Nanobody substitutions against a Salinicoccus hemerythrin-like domain

The target is a hemerythrin-like domain-containing protein from Salinicoccus.

Target sequence: MDNLPLDDYSAHGNLHDEILGGAEEQLESMKTLLNKLEHKELADEMESFIEYVEERVLGHFDEEETSSGLYDRAVGREPALHDKVQGLKRDHELIRMMVGRMKEELSKDEVDFQKLIDHSVSIILVDELHSRDEENLLLGGGE

Starting nanobody, numbered sequentially along the chain: DVQLQASGGGSVQAGGSLRLSCVASQNISSNDFLGWYRQVPGSQRERVALITKRRAVYAGSVEGRFTISRDNAKNSIYLQMNNLKPEDSAVYYCRASMDRSYWGQGTQVTVSS

Backbone model:
Amino acid sequence: MDNLPLDDYSAHGNLHDEILGGAEEQLESMKTLLNKLEHKELADEMESFIEYVEERVLGHFDEEETSSGLYDRAVGREPALHDKVQGLKRDHELIRMMVGRMKEELSKDEVDFQKLIDHSVSIILVDELHSRDEENLLLGGGE
Amino acid sequence: DVQLQASGGGSVQAGGSLRLSCVASQNISSNDFLGWYRQVPGSQRERVALITKRRAVYAGSVEGRFTISRDNAKNSIYLQMNNLKPEDSAVYYCRASMDRSYWGQGTQVTVSS
């Protein structure tokens, strides 16, 4: 049976905090490399950041979106959540789009590294806001 | 969903060569990041090579010996491994970064002294 008690809320929140913290550490490393104009190392770090986001952030999103995953269970227990869950899924798509834009930029002959930093910051901010909304709407954190 | 099928592993003496292949079930875009990773039991998977539209990048331990390449017409990713060493023995996995990461099932490479 699906379980949305405080234990699930706390465990879910801890996982998101861990994932977000890892992304933030990489962002700070990337900012340092940009300031030092270490563009080859920066490109390597940007590629590693994308890998991290795809494995940890988007991997988690995929689990939430499966049939019988978090979203399906939430709507199954309370159908009125359908529209809110669609909004949460939209956040997932925004992050997927930003990752795609980063890969496109890294594929150019002349890479705009500030643009990549801006996208990395944006991914982190959207994921933070998304995780807050998810917890409040689906896991009872807003009560 | 994208399936990746890795092949080409086997046993070879040190100094020998192998060519790994990985076939994707869907078209590979020029903007996709493609790579080969390897794992020895008890260790974390490590990146061996990455190819983007612009460049190929290698782990220091394989640079100059390994070459990653792609053939978009065949939806294929390759790893040419020359001058193999016993330290190169591992399960090799291909990866395609498309709408998300997809991984092959792995192919064993064993290099004997």

Every structure and every effect on binding described here comes from computation rather than experiment.

The first mutant is S97R/M98Y, in CDR3. S97 hydrogen-bonds to target E54 and K103, and both residues make backbone hydrogen bonds to K103. The mutant is predicted to bind far more weakly than the starting design, which remains the incumbent. No reliable pose emerges. Arginine may be too large for the serine's place and would bring positive charge near target K103.

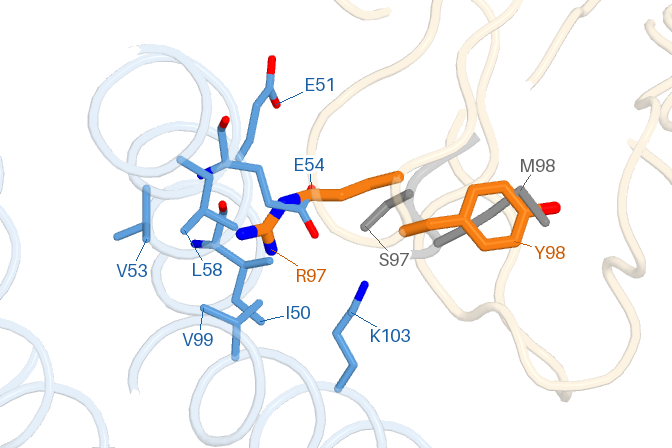
S97R/M98Y near target E54 and K103, with old side chains gray, new ones orange and target residues blue. Throughout, dashed lines are the polar contacts of just the one model drawn; some don't hold up in repeat predictions, and the text doesn't count them.

F33E/L50F/R55K/S97R reaches all three CDRs. F33 in CDR1 rests against target E47, I50 and K103, while in CDR2, L50 has no lasting contact and R55 forms salt bridges with target D44 and E47. Predicted binding is far weaker, and the placement is uncertain. Glutamate at 33 would replace a packing ring with a charge that target E47 could repel.

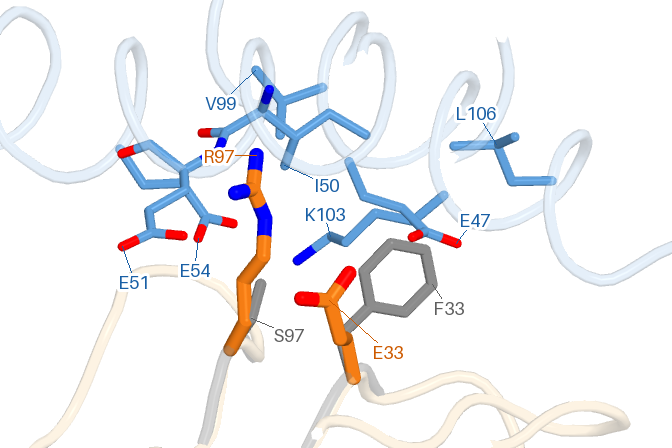
F33E and S97R near target E47, I50, E54 and K103.

R95Y/S101W puts two aromatics in CDR3, where R95 forms a salt bridge with target E54 and S101 only grazes it. This pair is predicted to bind far more weakly. Its contacts are unresolved, but neither ring can supply the charge that pairs with the glutamate.

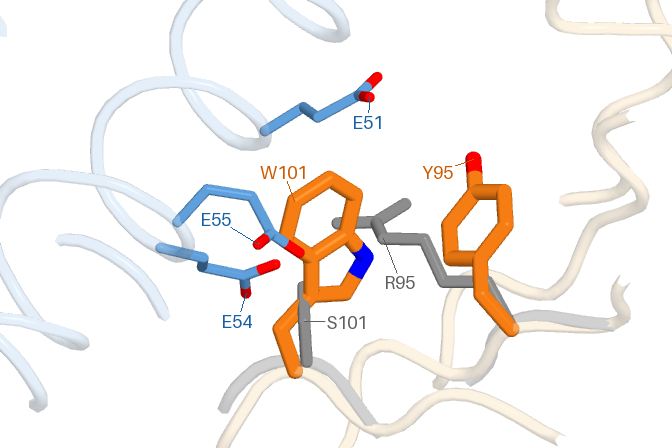
R95Y/S101W near target E51, E54 and E55.

R95E/R100A replaces the CDR3 arginines that pair with target E54 and D62, respectively. Binding is expected to be far weaker, with no settled pose. Both positive charges are gone, and glutamate at 95 probably faces repulsion as well.

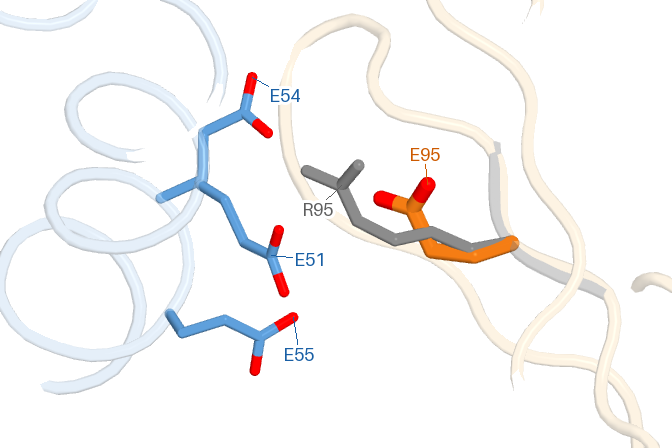
R95E near target E51, E54 and E55.

F33W/T52R enlarges the ring lying against target E47, I50 and K103, along with a CDR2 threonine that brushes E47. The mutant is predicted to bind far more weakly. Without a dependable pose, the cause could lie with either substitution or with their combined bulk.

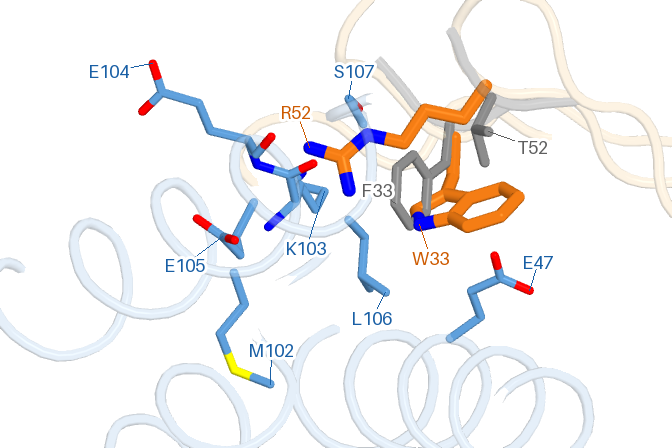
F33W/T52R near target E47, K103, L106 and S107.

F33Y/T52Y/V57I/S101H changes those same two positions, plus V57 in CDR2, which has no steady contact, and S101 at the edge of target E54. The prediction is far weaker binding, and the nanobody finds no clear position. All four side chains grow, so crowding is possible.

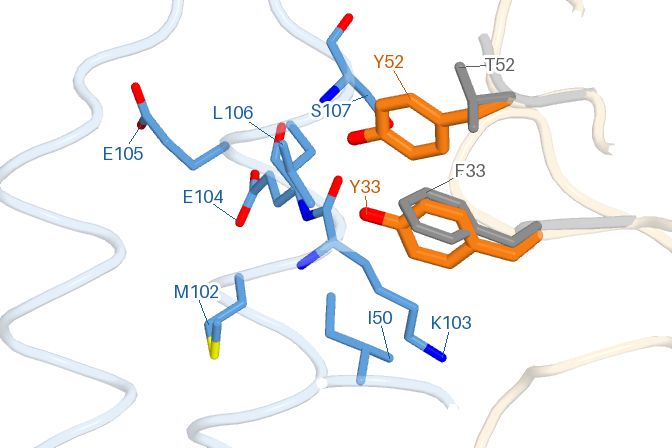
F33Y and T52Y near target I50, K103, L106 and S107.

F33H/L50F/S97A/R100V alters the packing ring, the uninvolved L50, the serine bonded to target E54 and K103, and the arginine paired with target D62. It is predicted to bind more weakly, though the drop is smaller than the earlier ones. The pose is uncertain, but alanine has no hydroxyl for the serine's hydrogen bonds, which may contribute.

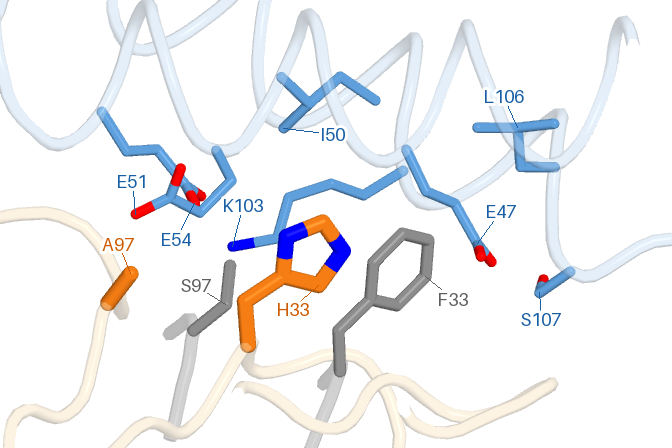
F33H and S97A near target E47, I50, E54 and K103.

F33D/S97Q/R100F/S101P revisits three of those sites and adds S101, beside target E54. Computed binding is far weaker, and no arrangement is convincing. Aspartate is probably a poor substitute for a ring against target I50, and proline may distort CDR3.

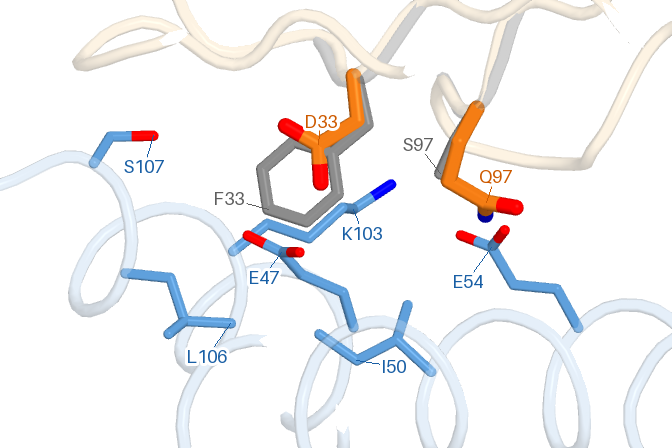
F33D and S97Q near target E47, I50, E54 and K103.

V57L/R95T lengthens a valine with no regular partner and removes the arginine paired with target E54. The mutant is predicted to bind far more weakly and cannot be placed reliably. Loss of the salt bridge is the likelier cause, since every mutant lacking R95 has suffered.

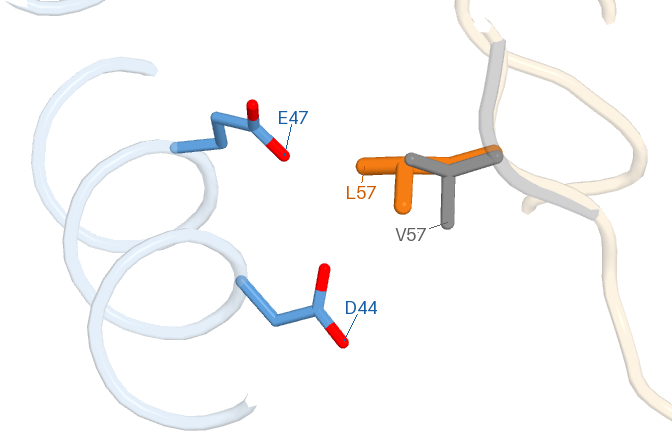
V57L near target D44 and E47.

F33V/S101L shrinks the side chain against target E47, I50 and K103 and enlarges the one skimming E54. Modelled binding is far weaker, with the pose in doubt. Valine may leave a gap, while leucine would put a bulky, greasy group beside a charge.

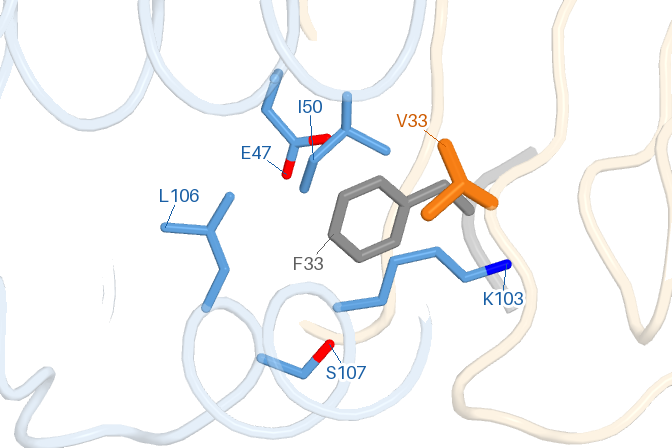
F33V near target E47, I50 and K103.

T52R/R55T moves an arginine within CDR2, from the position that pairs with target D44 and E47 to one that only brushes E47. The exchange is predicted to bind far more weakly. No trustworthy pose results, and large residues at 52 have now accompanied three losses, suggesting limited room there.

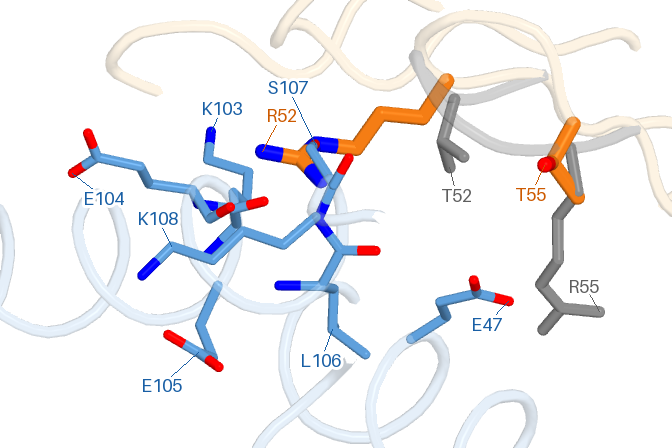
T52R/R55T near target E47, K103 and S107.

R54L/S101A changes two peripheral residues: R54 in CDR2 lightly touches target A43 and L106, and S101 lightly touches target E54. The mutant is predicted to bind far more tightly and becomes the incumbent. L54 packs against target S107 and K108, while A101 grazes target E54 and E55. Binder R95 now also packs on target E51 and pairs with E55. A small residue at 101 may let CDR3 settle against these glutamates, although neither substitution is tested alone.

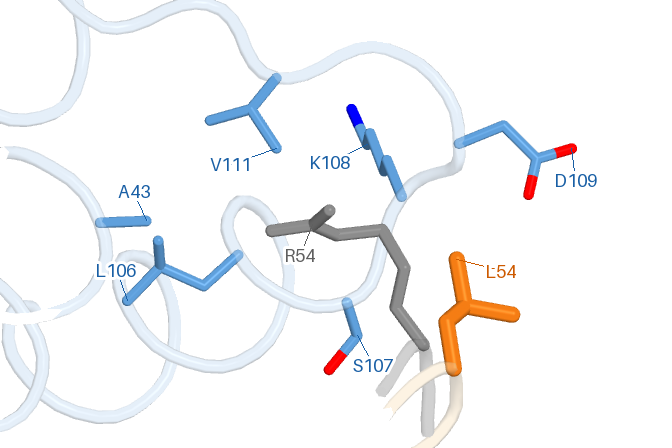
R54L near target L106, S107 and K108.

On this new background, S97E/R100K replaces the serine bonded to target E54 and K103 and the arginine that pairs with target D62 but lies near the like-charged target R96. Predicted binding is far weaker, with no firm pose. Every replacement of S97 has come with a loss, so the site probably suits a small hydroxyl group.

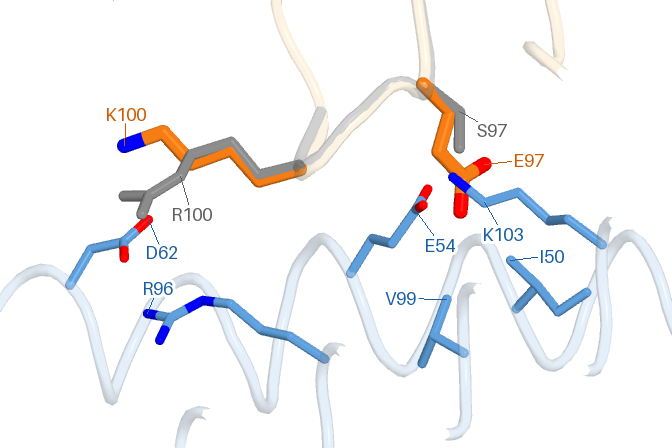
S97E/R100K near target E54, D62, R96 and K103.

N31S/V57I/R95K/R100H changes both CDR3 arginines, which pair with target E54, E55 and D62. It also changes N31 in CDR1, which skims target K103, E104 and S107, and V57, now just touching target D44 and E47. The mutant is predicted to bind far more weakly, and its contacts are undetermined. Lysine keeps the charge at 95 but may not span two glutamates as arginine's broad tip does.

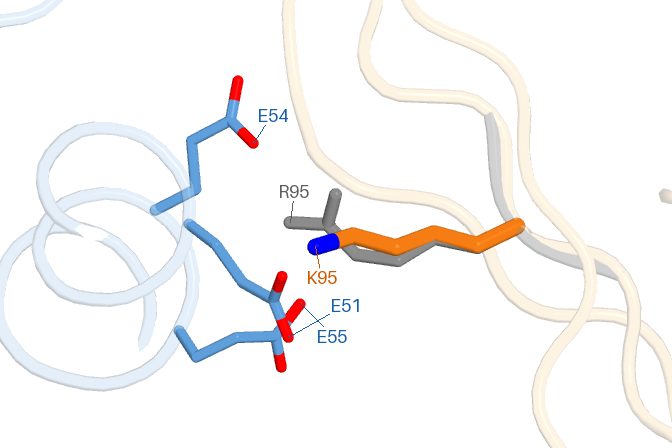
R95K near target E51, E54 and E55.

R95Y/A101H replaces the arginine engaged with target E51, E54 and E55 and the alanine bordering the latter two. Binding is expected to be far weaker, again without a clear pose. As with R95Y/S101W, lost charge and added bulk are both plausible causes.

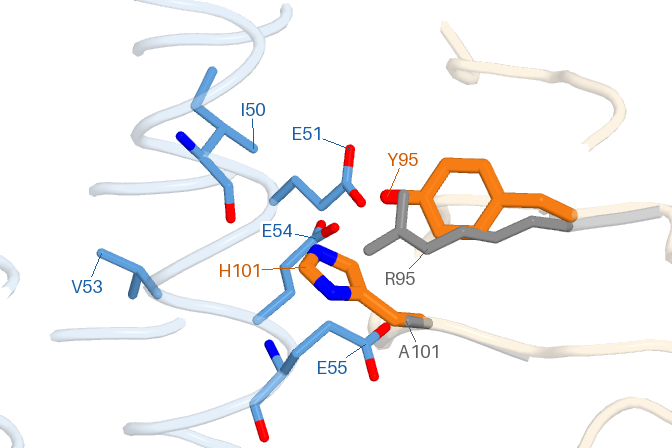
R95Y/A101H near target E51, E54 and E55.

L54R/V57R restores arginine where leucine packs against target S107 and K108, and adds another where valine grazes target D44 and E47. This mutant is predicted to bind more tightly and takes over as the incumbent. R54 keeps the packing and gains a salt bridge with target D109. R57 pairs with target D44 and E47 and hydrogen-bonds to the D44 backbone, so the gain probably reflects positive charge meeting acidic groups. Leucine at 54 is evidently dispensable, and A101 carries forward.

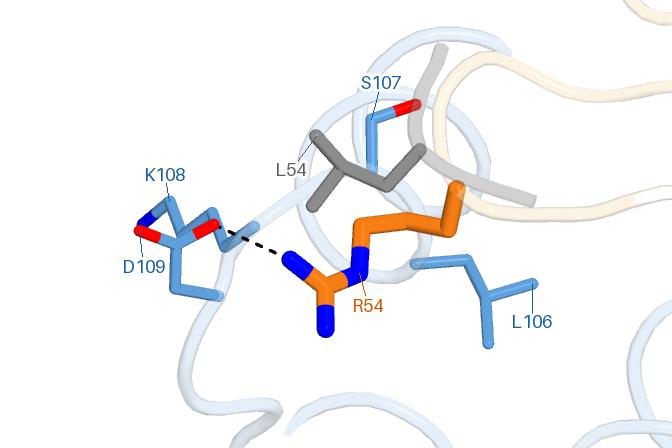
L54R near target S107, K108 and D109.

N31F/F33W/D99N/R100K alters CDR1 and CDR3. N31 skims target K103, E104 and S107, and F33 packs against target E47, K103 and L106. D99 lightly touches target R96, and R100 pairs with target D62 while sitting near R96. The mutant is predicted to bind more tightly and replaces the incumbent.

The pose shifts. W33 adds target I50 to its packing, and N99 lies against target L58 and R96 with a backbone hydrogen bond to E54. F31 makes no steady contact, and K100 only brushes target D62. Binder D32 gains a salt bridge with target K103, though it also approaches the like-charged E54. Binder R55 loses its salt bridges, and binder K53 leaves target S107. Broader packing may outweigh these losses, but no single substitution can be credited. F33W and R100K each appeared in an earlier weaker mutant, so their effects may depend on the accompanying changes.

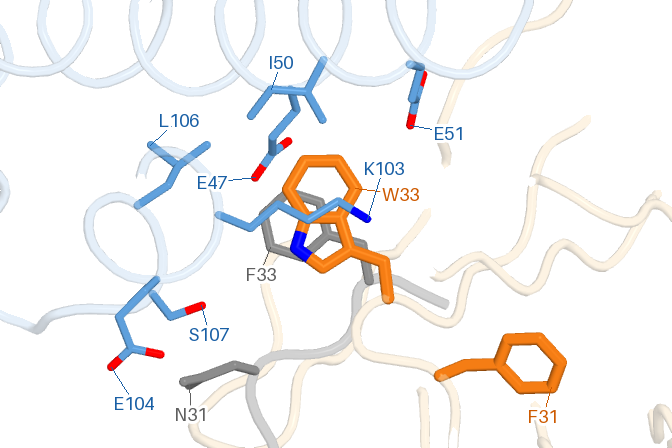
N31F and F33W near target E47, I50, K103 and L106.

The best design overall is N31F/F33W/V57R/D99N/R100K/S101A, which has a confidently modelled interface and is predicted to bind far more tightly than the start.

Final sequence: DVQLQASGGGSVQAGGSLRLSCVASQNISSFDWLGWYRQVPGSQRERVALITKRRARYAGSVEGRFTISRDNAKNSIYLQMNNLKPEDSAVYYCRASMNKAYWGQGTQVTVSS

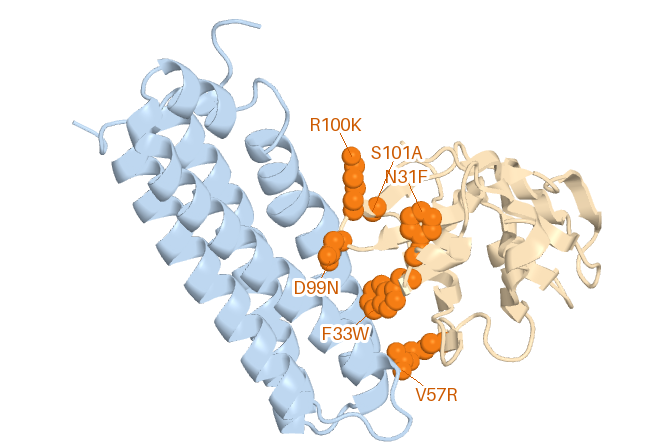
The final complex, with the target pale blue, the binder pale orange and side chains that differ from the start as orange spheres.

The predictions favor a binder that meets this target's acidic helical surface with arginines. In the final pose, binder R95 pairs with target E54 and E55, R57 with target E47, framework R47 with target E47 and E51, and R54 with target E104. Framework Y37 and W103 add hydrogen bonds to target E51 and E55, respectively. Binder position 33 suits a large aromatic against target I50, K103 and L106, position 97 a serine linking target E54 and K103, and position 101 a small residue such as alanine. Acidic binder residues have partners at the target's lysines, D32 at K103 and E63 at K40.

The predictions disfavor replacing binder R95 or S97, putting small or acidic residues at 33, and adding bulk at 52 or 101. The salt bridge from position 100 appears dispensable. Because every mutant combines substitutions, these preferences are inferences from patterns across mutants.